Substitutions in a minibinder against a Paenibacillus NIPSNAP domain-containing protein

Target sequence: MCIVFVEYRIDASYRLPYLEWSQRLRDDFPQVELYEGTDQPGLFVELWSGLSDEQYRFMRAVRTRKDEYAAEPGAWDGIDPERWASLGQWVPGGCAKIHIWQFQKVK

Starting binder, 86 residues: SSPREIFRRVWNSEYYDPDAYKDDPDFSKMSREEKERLLEEAEVKLRALDAAIRAGDEARAREVRKGISGAEMRVFFGAAILEEQQ

Predicted starting complex, target first:
Amino acid sequence: MCIVFVEYRIDASYRLPYLEWSQRLRDDFPQVELYEGTDQPGLFVELWSGLSDEQYRFMRAVRTRKDEYAAEPGAWDGIDPERWASLGQWVPGGCAKIHIWQFQKVK
Amino acid sequence: SSPREIFRRVWNSEYYDPDAYKDDPDFSKMSREEKERLLEEAEVKLRALDAAIRAGDEARAREVRKGISGAEMRVFFGAAILEEQQ
């Protein structure tokens, strides 16, 4: 079993469009849960379950643009660069400040 | 405090800032033994940080936090979350 964390800060001026975007994300992907820090407003975490290693690496490459990934047609229909395009505009520092890592059960 | 309580308190505190770390760790490239060792070290440090936060000891919390890497924070958080899902 593994989970994928996606963490980022959302600029307060974009909170409403972000929340609308995040609701559509949750409607489309039952694997994701969304959390906001109660003492750190604007800090969000997407917790993804059930992703394969390939899906994780594809998501990391597309959303952060830190890793090069040769996108094959149909690699993962739920990860469309256009779907993610707005998020980087709402994160101070852009896509470089979208943080993604995964964990697997140690035992 | 339970690992989940420590995760929630630390993650939500001023002592955790994901933007302070240059690279995100890729734990899929670590051996089981390496991850176990990292988690053991992280647990000691995260418990010390949690205790300082609960005591309201800001100087201690900042000092303890300086000794915790992004990989240690994140391996602890992941382990705490995965144990809860069992």
């Amino acid at each position: 079993m593994c989970i994928v964390f996606v963490e980022y800060r959302i600029d307060a001026s974009y909170r409403l469009p972000y929340l609308e975007w995040s609701q559509r994300l949750r409607d489309d992907f039952p694997q994701v849960e969304l959390y906001e820090g109660t003492d750190q407003p604007g800090l969000f975490v997407e917790l993804w379950s059930g992703l394969s290693d390939e899906q994780y690496r594809f998501m990391r490459a597309v959303r952060t643009r830190k890793d090069e990934y040769a996108a094959e047609p149909g690699a993962w229909d739920g990860i469309d660069p256009e779907r993610w395009a707005s998020l980087g505009q709402w994160v101070p520092g852009g896509c470089a400040k979208i943080h993604i890592w995964q964990f697997q059960k140690v035992k | 405090s339970s690992p989940r309580e420590i995760f929630r308190r630390v993650w939500n505190s001023e002592y955790y800032d994901p933007d302070a770390y240059k690279d995100d760790p890729d734990f899929s490239k670590m051996s089981r033994e390496e991850k176990e060792r990292l988690l053991e070290e992280a647990e000691v440090k995260l418990r010390a940080l949690d205790a300082a936060i609960r005591a309201g000891d800001e100087a201690r919390a900042r000092e303890v936090r300086k000794g915790i890497s992004g990989a240690e924070m994140r391996v602890f958080f992941g382990a705490a979350i995965l144990e809860e899902q069992q």

The target was a NIPSNAP domain-containing protein from Paenibacillus, or possibly one domain of it. The site lay mostly on its strands, with hydrophobic I3, F5, W101 and F103 alongside polar E7, R9 and H99, and extended to the G37 to Q40 loop. In the starting model, binder helix 1 met that loop, the binder's following loop crossed the polar residues, and helix 4 lay against the hydrophobic ones. All structures and outcomes here were computed, and none was checked by experiment. Each design was built on, and compared with, the best so far, called the working design.

1. M73F, in helix 4, was predicted to be neutral. Neither methionine nor phenylalanine kept up any contact with the target, which may be why exchanging one hydrophobic side chain for another mattered little. The starting sequence remained the working design.

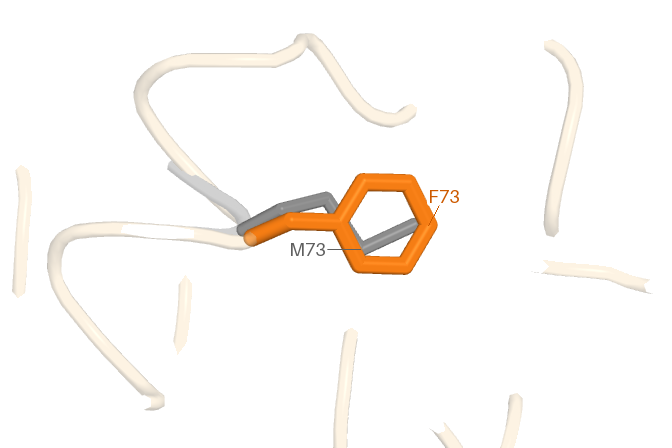
M73F, with no target residue near enough to draw; close-ups show old side chains in gray, new ones in orange and target residues in blue. Dashes in these pictures mark polar contacts in a single prediction; some don't hold up in repeat predictions, and the text doesn't count them.

2. S28E + R74F + F77Y was strongly disfavored by the calculation, and the binder could not be placed reliably. Loop residue S28 had only grazed target Q102, and in helix 4, F77 had no lasting contact while R74 rested on target W101. Losing the arginine was a plausible cause, though it was not tested separately.

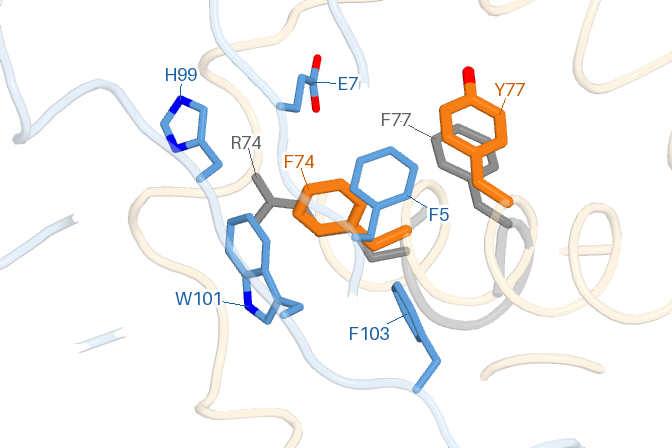
R74F and F77Y with target F5, E7, H99, W101 and F103.

3. P18H + K22Y + K35H was predicted to be very damaging, leaving the binder's position uncertain. Loop residue P18 had sat against target E7 and H99, whereas K22 in the loop and K35 in helix 2 were peripheral. Proline restricts the backbone, so its replacement may have loosened the loop.

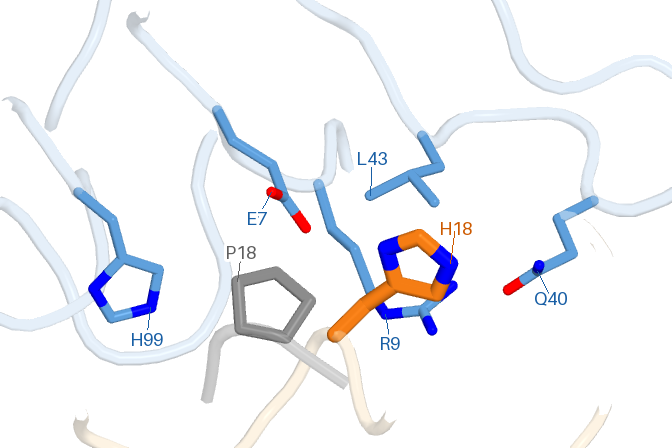
P18H with target E7, R9, Q40, L43 and H99.

4. D19Y, in the same loop, was predicted to be deleterious and gave no dependable complex. The aspartate had formed a salt bridge with target R9, hydrogen-bonded to H99 and touched K97. A bulky, uncharged tyrosine probably could not stand in for a carboxylate among these basic residues.

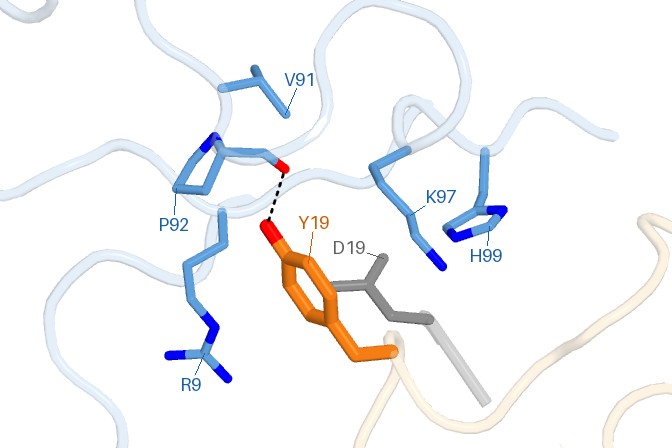
D19Y with target R9, V91, P92, K97 and H99.

5. R74V + L82N + Q85L, all in helix 4, was heavily disfavored, with no convincing placement. L82 had nestled against target M1, I3, F103 and Q104, a largely nonpolar surface that asparagine would be expected to suit poorly. Shortening R74 may also have cost its contact with target W101, while Q85 had hardly been engaged.

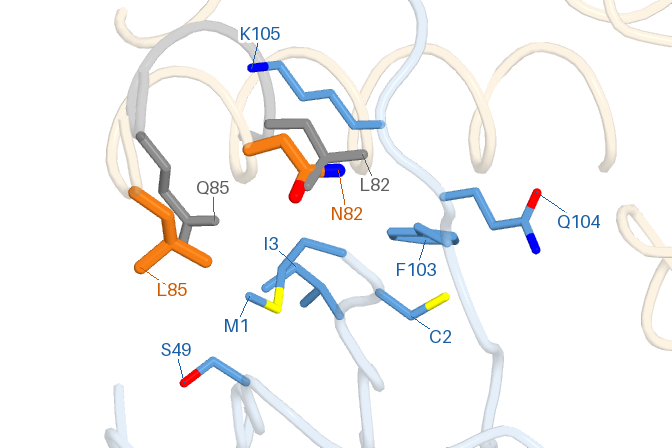
L82N and Q85L with target M1, I3, F103, Q104 and their neighbors.

6. E14K + D24N + K35L was favored by the calculation and became the working design. Loop position 14 stayed off the target. N24 kept the aspartate's hydrogen bond to the backbone of target I100 but lost its other contacts, including those with R60 and H99, and L35 in helix 2 only brushed target F103. Elsewhere, binder R74 gained a salt bridge with target E7, R32 a hydrogen bond to the V106 backbone, and A79 a contact with F103. The benefit may therefore have been indirect, and no single substitution could be credited.

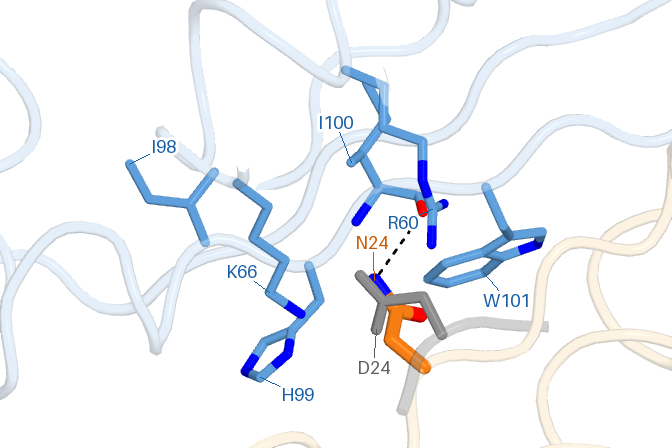
D24N with target R60, H99, I100, W101 and their neighbors.

7. N12H + N24M + R32I was predicted to be severely deleterious, and no reliable complex emerged. All three original side chains had hydrogen-bonded to target backbone: N12 in helix 1 at T38 through Q40, loop residue N24 at I100, and R32 in helix 2 at V106. Methionine and isoleucine cannot donate such bonds, and histidine has a different geometry, so any of the three might have contributed.

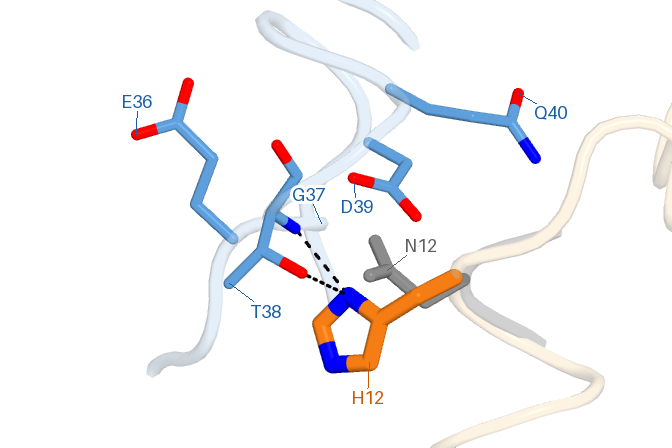
N12H with target E36, G37, T38, D39 and Q40.

8. N12S, in helix 1, was predicted to be tolerated, without an advantage that would carry it forward. Serine made a sparser network than asparagine but still touched target G37 and hydrogen-bonded to T38, with a main-chain bond to D39. A small polar residue apparently sufficed against this loop.

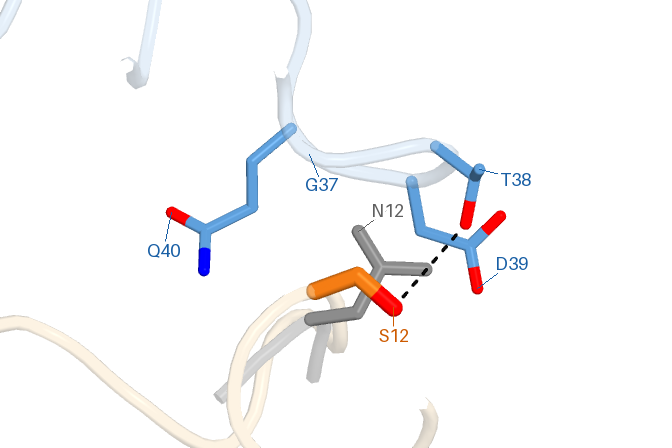
N12S with target G37, T38, D39 and Q40.

9. R62E + V75A was predicted to be beneficial, and both substitutions were kept. Position 62 in helix 3 had no sustained target contact either way. In helix 4, alanine still met target F103, while binder L39 newly reached F103, F77 reached F5, and W11 reached F44. The smaller side chain may have let its neighbors settle closer, although a charge effect from R62E could not be excluded.

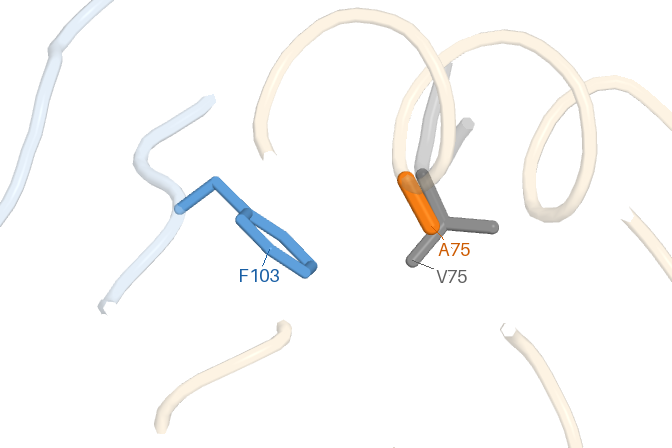
V75A with target F103.

10. K22E + L46I + M73F was predicted to be advantageous and became the working design. None of these positions, in the loop, helix 2 and helix 4 respectively, held a target contact before or after, so direct contacts did not explain the gain. Elsewhere, binder P18 traded target L43 for R9, L35 met F103, and R74 met H99. M73F alone had been neutral in design 1, on a different background.

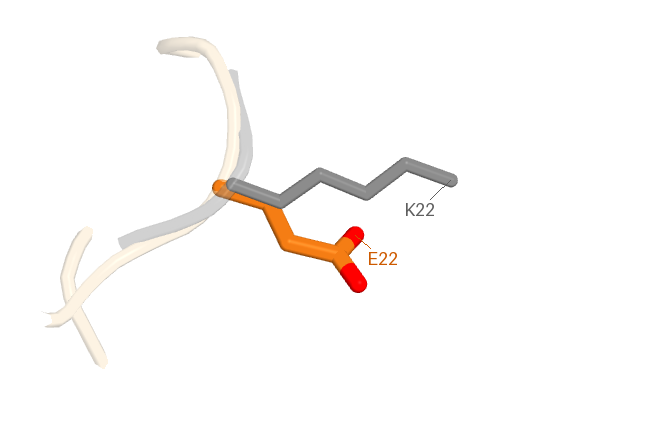
K22E, with no target residue near enough to draw.

11. N24D + L35K, restoring two starting residues, was disfavored by the calculation. Loop position 24 moved from target W101 to H99 and I100, hydrogen-bonding to the latter's backbone. In helix 2, lysine gave up leucine's packing against target F103 and V106. That hydrophobic loss may have outweighed the added hydrogen bond, and N24 and L35 stayed.

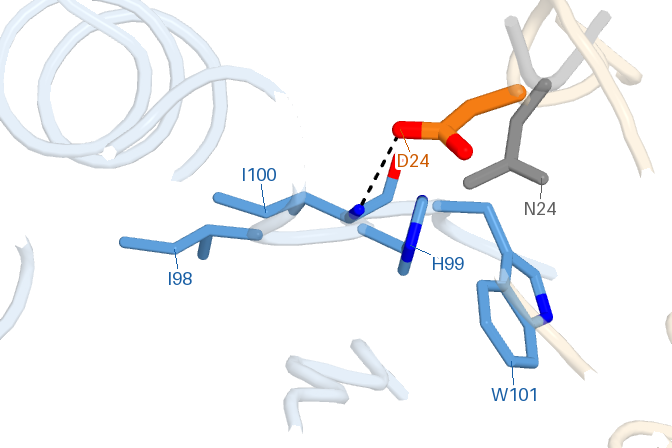
N24D with target I98, H99, I100 and W101.

12. Y16A + A75M + L82R was predicted to be highly damaging, with no trustworthy binding arrangement. It removed the loop tyrosine that had hydrogen-bonded to target E7, enlarged the helix 4 residue facing target F103, and put a charge where L82 had covered target I3 and F103. Each was a plausible liability.

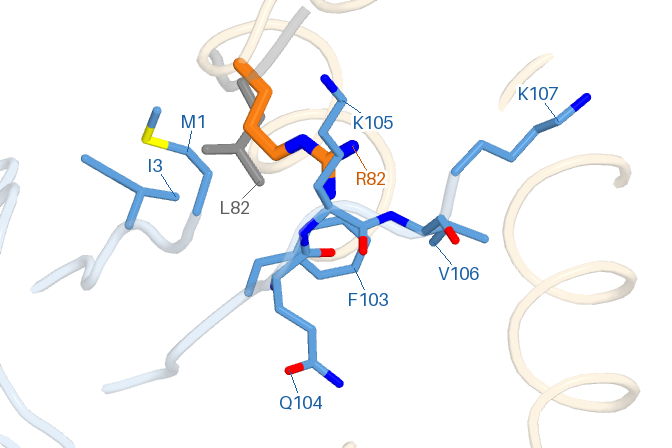
L82R laid onto the working design's pose, with target M1, I3 and F103 through K107.

13. D17W + A75L was strongly disfavored, and the binder's placement became unreliable. Tryptophan could not reproduce the salt bridge from loop residue D17 to target R9, and leucine in helix 4 may have crowded target F103. The two effects could not be separated.

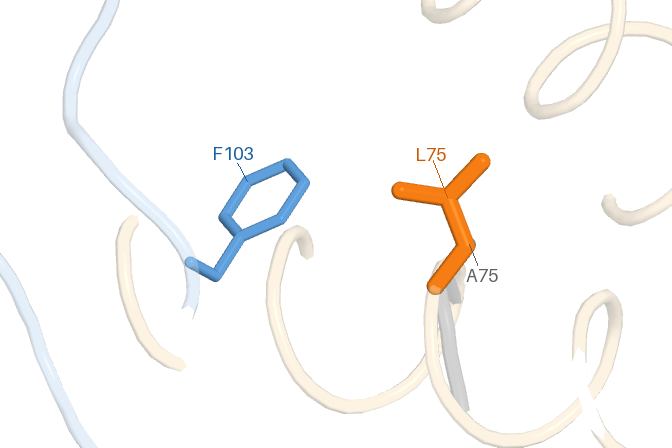
A75L with target F103.

14. G78L, in helix 4, was predicted to be very deleterious. Glycine had only skimmed target I3, F5 and F103, whereas leucine pressed against these and W101. However, binder A75 lost target F103, W11 lost F44, and R74 lost its backbone hydrogen bond to W101. The leucine probably acted as a wedge, gaining contacts of its own at the expense of the surrounding fit.

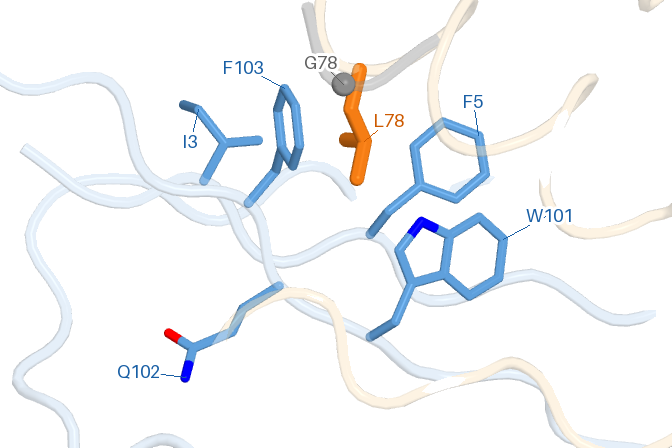
G78L with target I3, F5, W101, Q102 and F103.

15. V10I + R32K + A75V was disfavored by a wide margin. Position 10 in helix 1 stayed off the target, and position 32 in helix 2 remained marginal. Valine at 75 still met target F103, but binder L35 and L39 both lost that ring. This echoed design 9 in reverse and suggested that bulk at 75 held helix 2 away.

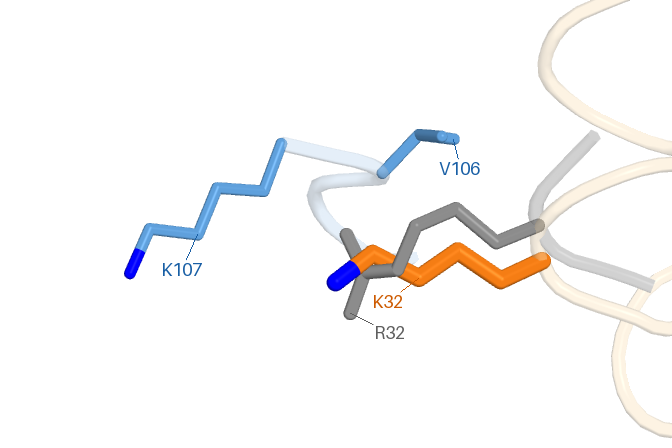
R32K with target V106 and K107.

16. D19N + A75V + I81F was predicted to be severely damaging. In the loop, uncharged N19 retained target K97 but lost the R9 salt bridge and the H99 hydrogen bond. In helix 4, F81 kept target F5 and L47 but lost I3. V75 still touched target F103, and again binder L39 did not. Any of these losses could have mattered.

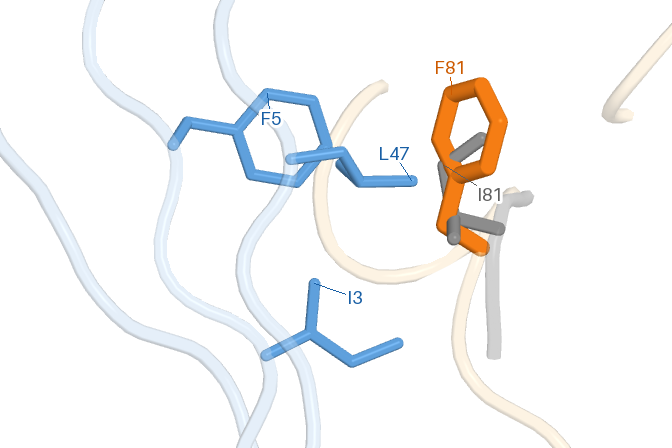
I81F with target I3, F5 and L47.

17. L82M, in helix 4, was predicted to be deleterious. Methionine kept target C2 and I3 but exchanged F103 and Q104 for M1 and K105, and binder A75 also lost F103. Hydrophobicity alone seemed insufficient here, with branched leucine apparently fitting better than a flexible, unbranched chain.

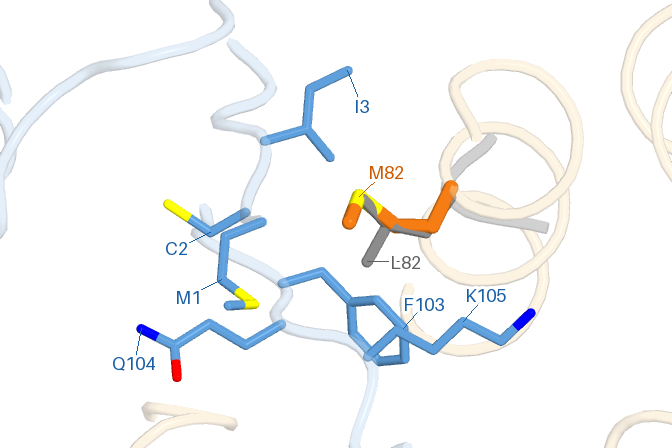
L82M with target M1, C2, I3, F103, Q104 and K105.

18. A79Y, in helix 4, was favored by the calculation and joined the working design. Alanine had rested against target F103, yet tyrosine only grazed it, and binder L35 lost its packing on that ring too. The contacts did not account for this improvement.

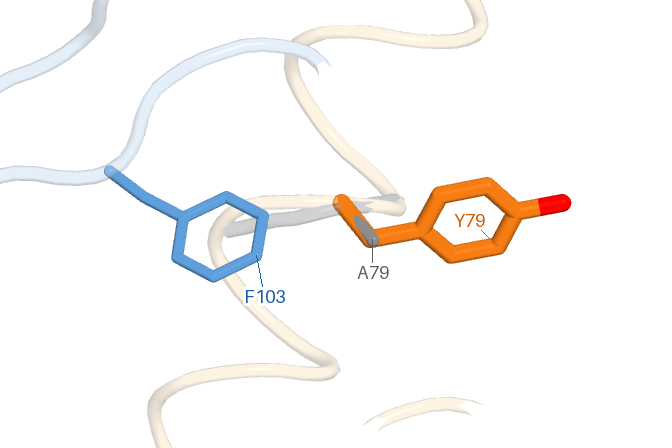
A79Y with target F103.

19. L39F + R74E was predicted to be highly deleterious, leaving no credible complex. L39 in helix 2 had by then been only lightly engaged. R74 in helix 4 had formed a salt bridge with target E7 and lain along H99 and W101. Placing glutamate near another acid was the likelier problem, though it was not isolated.

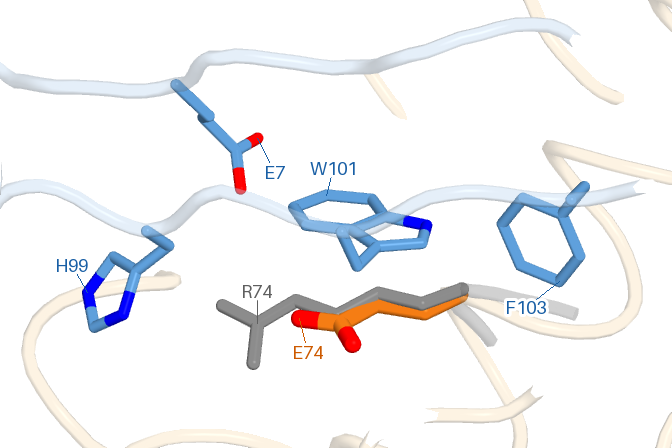
R74E with target E7, H99, W101 and F103.

The best overall was design 18, which the calculation strongly favored over the start and modelled with a confident interface. It carried E14K + K22E + D24N + K35L + L46I + R62E + M73F + V75A + A79Y.

Final sequence: SSPREIFRRVWNSKYYDPDAYEDNPDFSKMSREELERLLEEAEVKIRALDAAIRAGDEARAEEVRKGISGAEFRAFFGYAILEEQQ

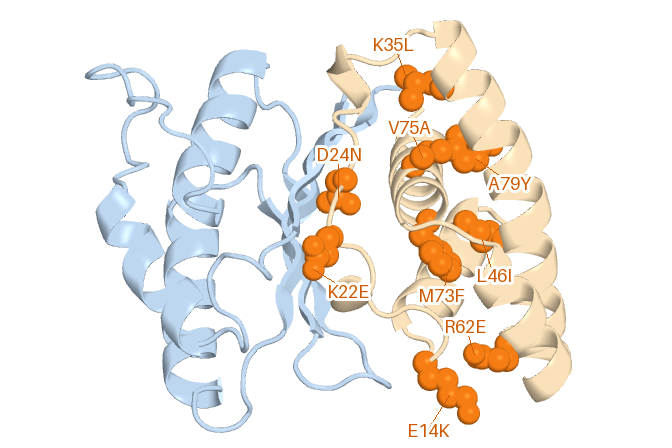
The final complex, with the target in pale blue, the binder in pale orange and side chains changed from the start as orange spheres.

Against the target's hydrophobic strands, the predictions favored a close-fitting helix 4, with branched aliphatic I81 and L82, glycine at 78 and alanine at 75. Binder F7 and F77 added aromatic packing on target F5, as F27 did on W101 and F103. Single substitutions argued against leucine at 78 and methionine at 82, while the case for a small residue at 75 and isoleucine at 81 rested on combined changes. The size limit was local, since tyrosine was favored at 79.

On the polar side, the predictions favored complementary charges: binder D17 and D19 facing target R9, and binder R74 facing target E7, with only D19 tested alone. Binder W11, Y16 and P18 also met E7, and either asparagine or serine at 12 served the target's G37 to Q40 loop. Binder N24 and L35 were preferred as a pair over aspartate and lysine. By these predictions, the things to avoid were removing the salt-bridging charges, making position 82 polar, and adding bulk at 75 or 78. The favored changes left the main anchors intact and mostly altered residues around or away from them.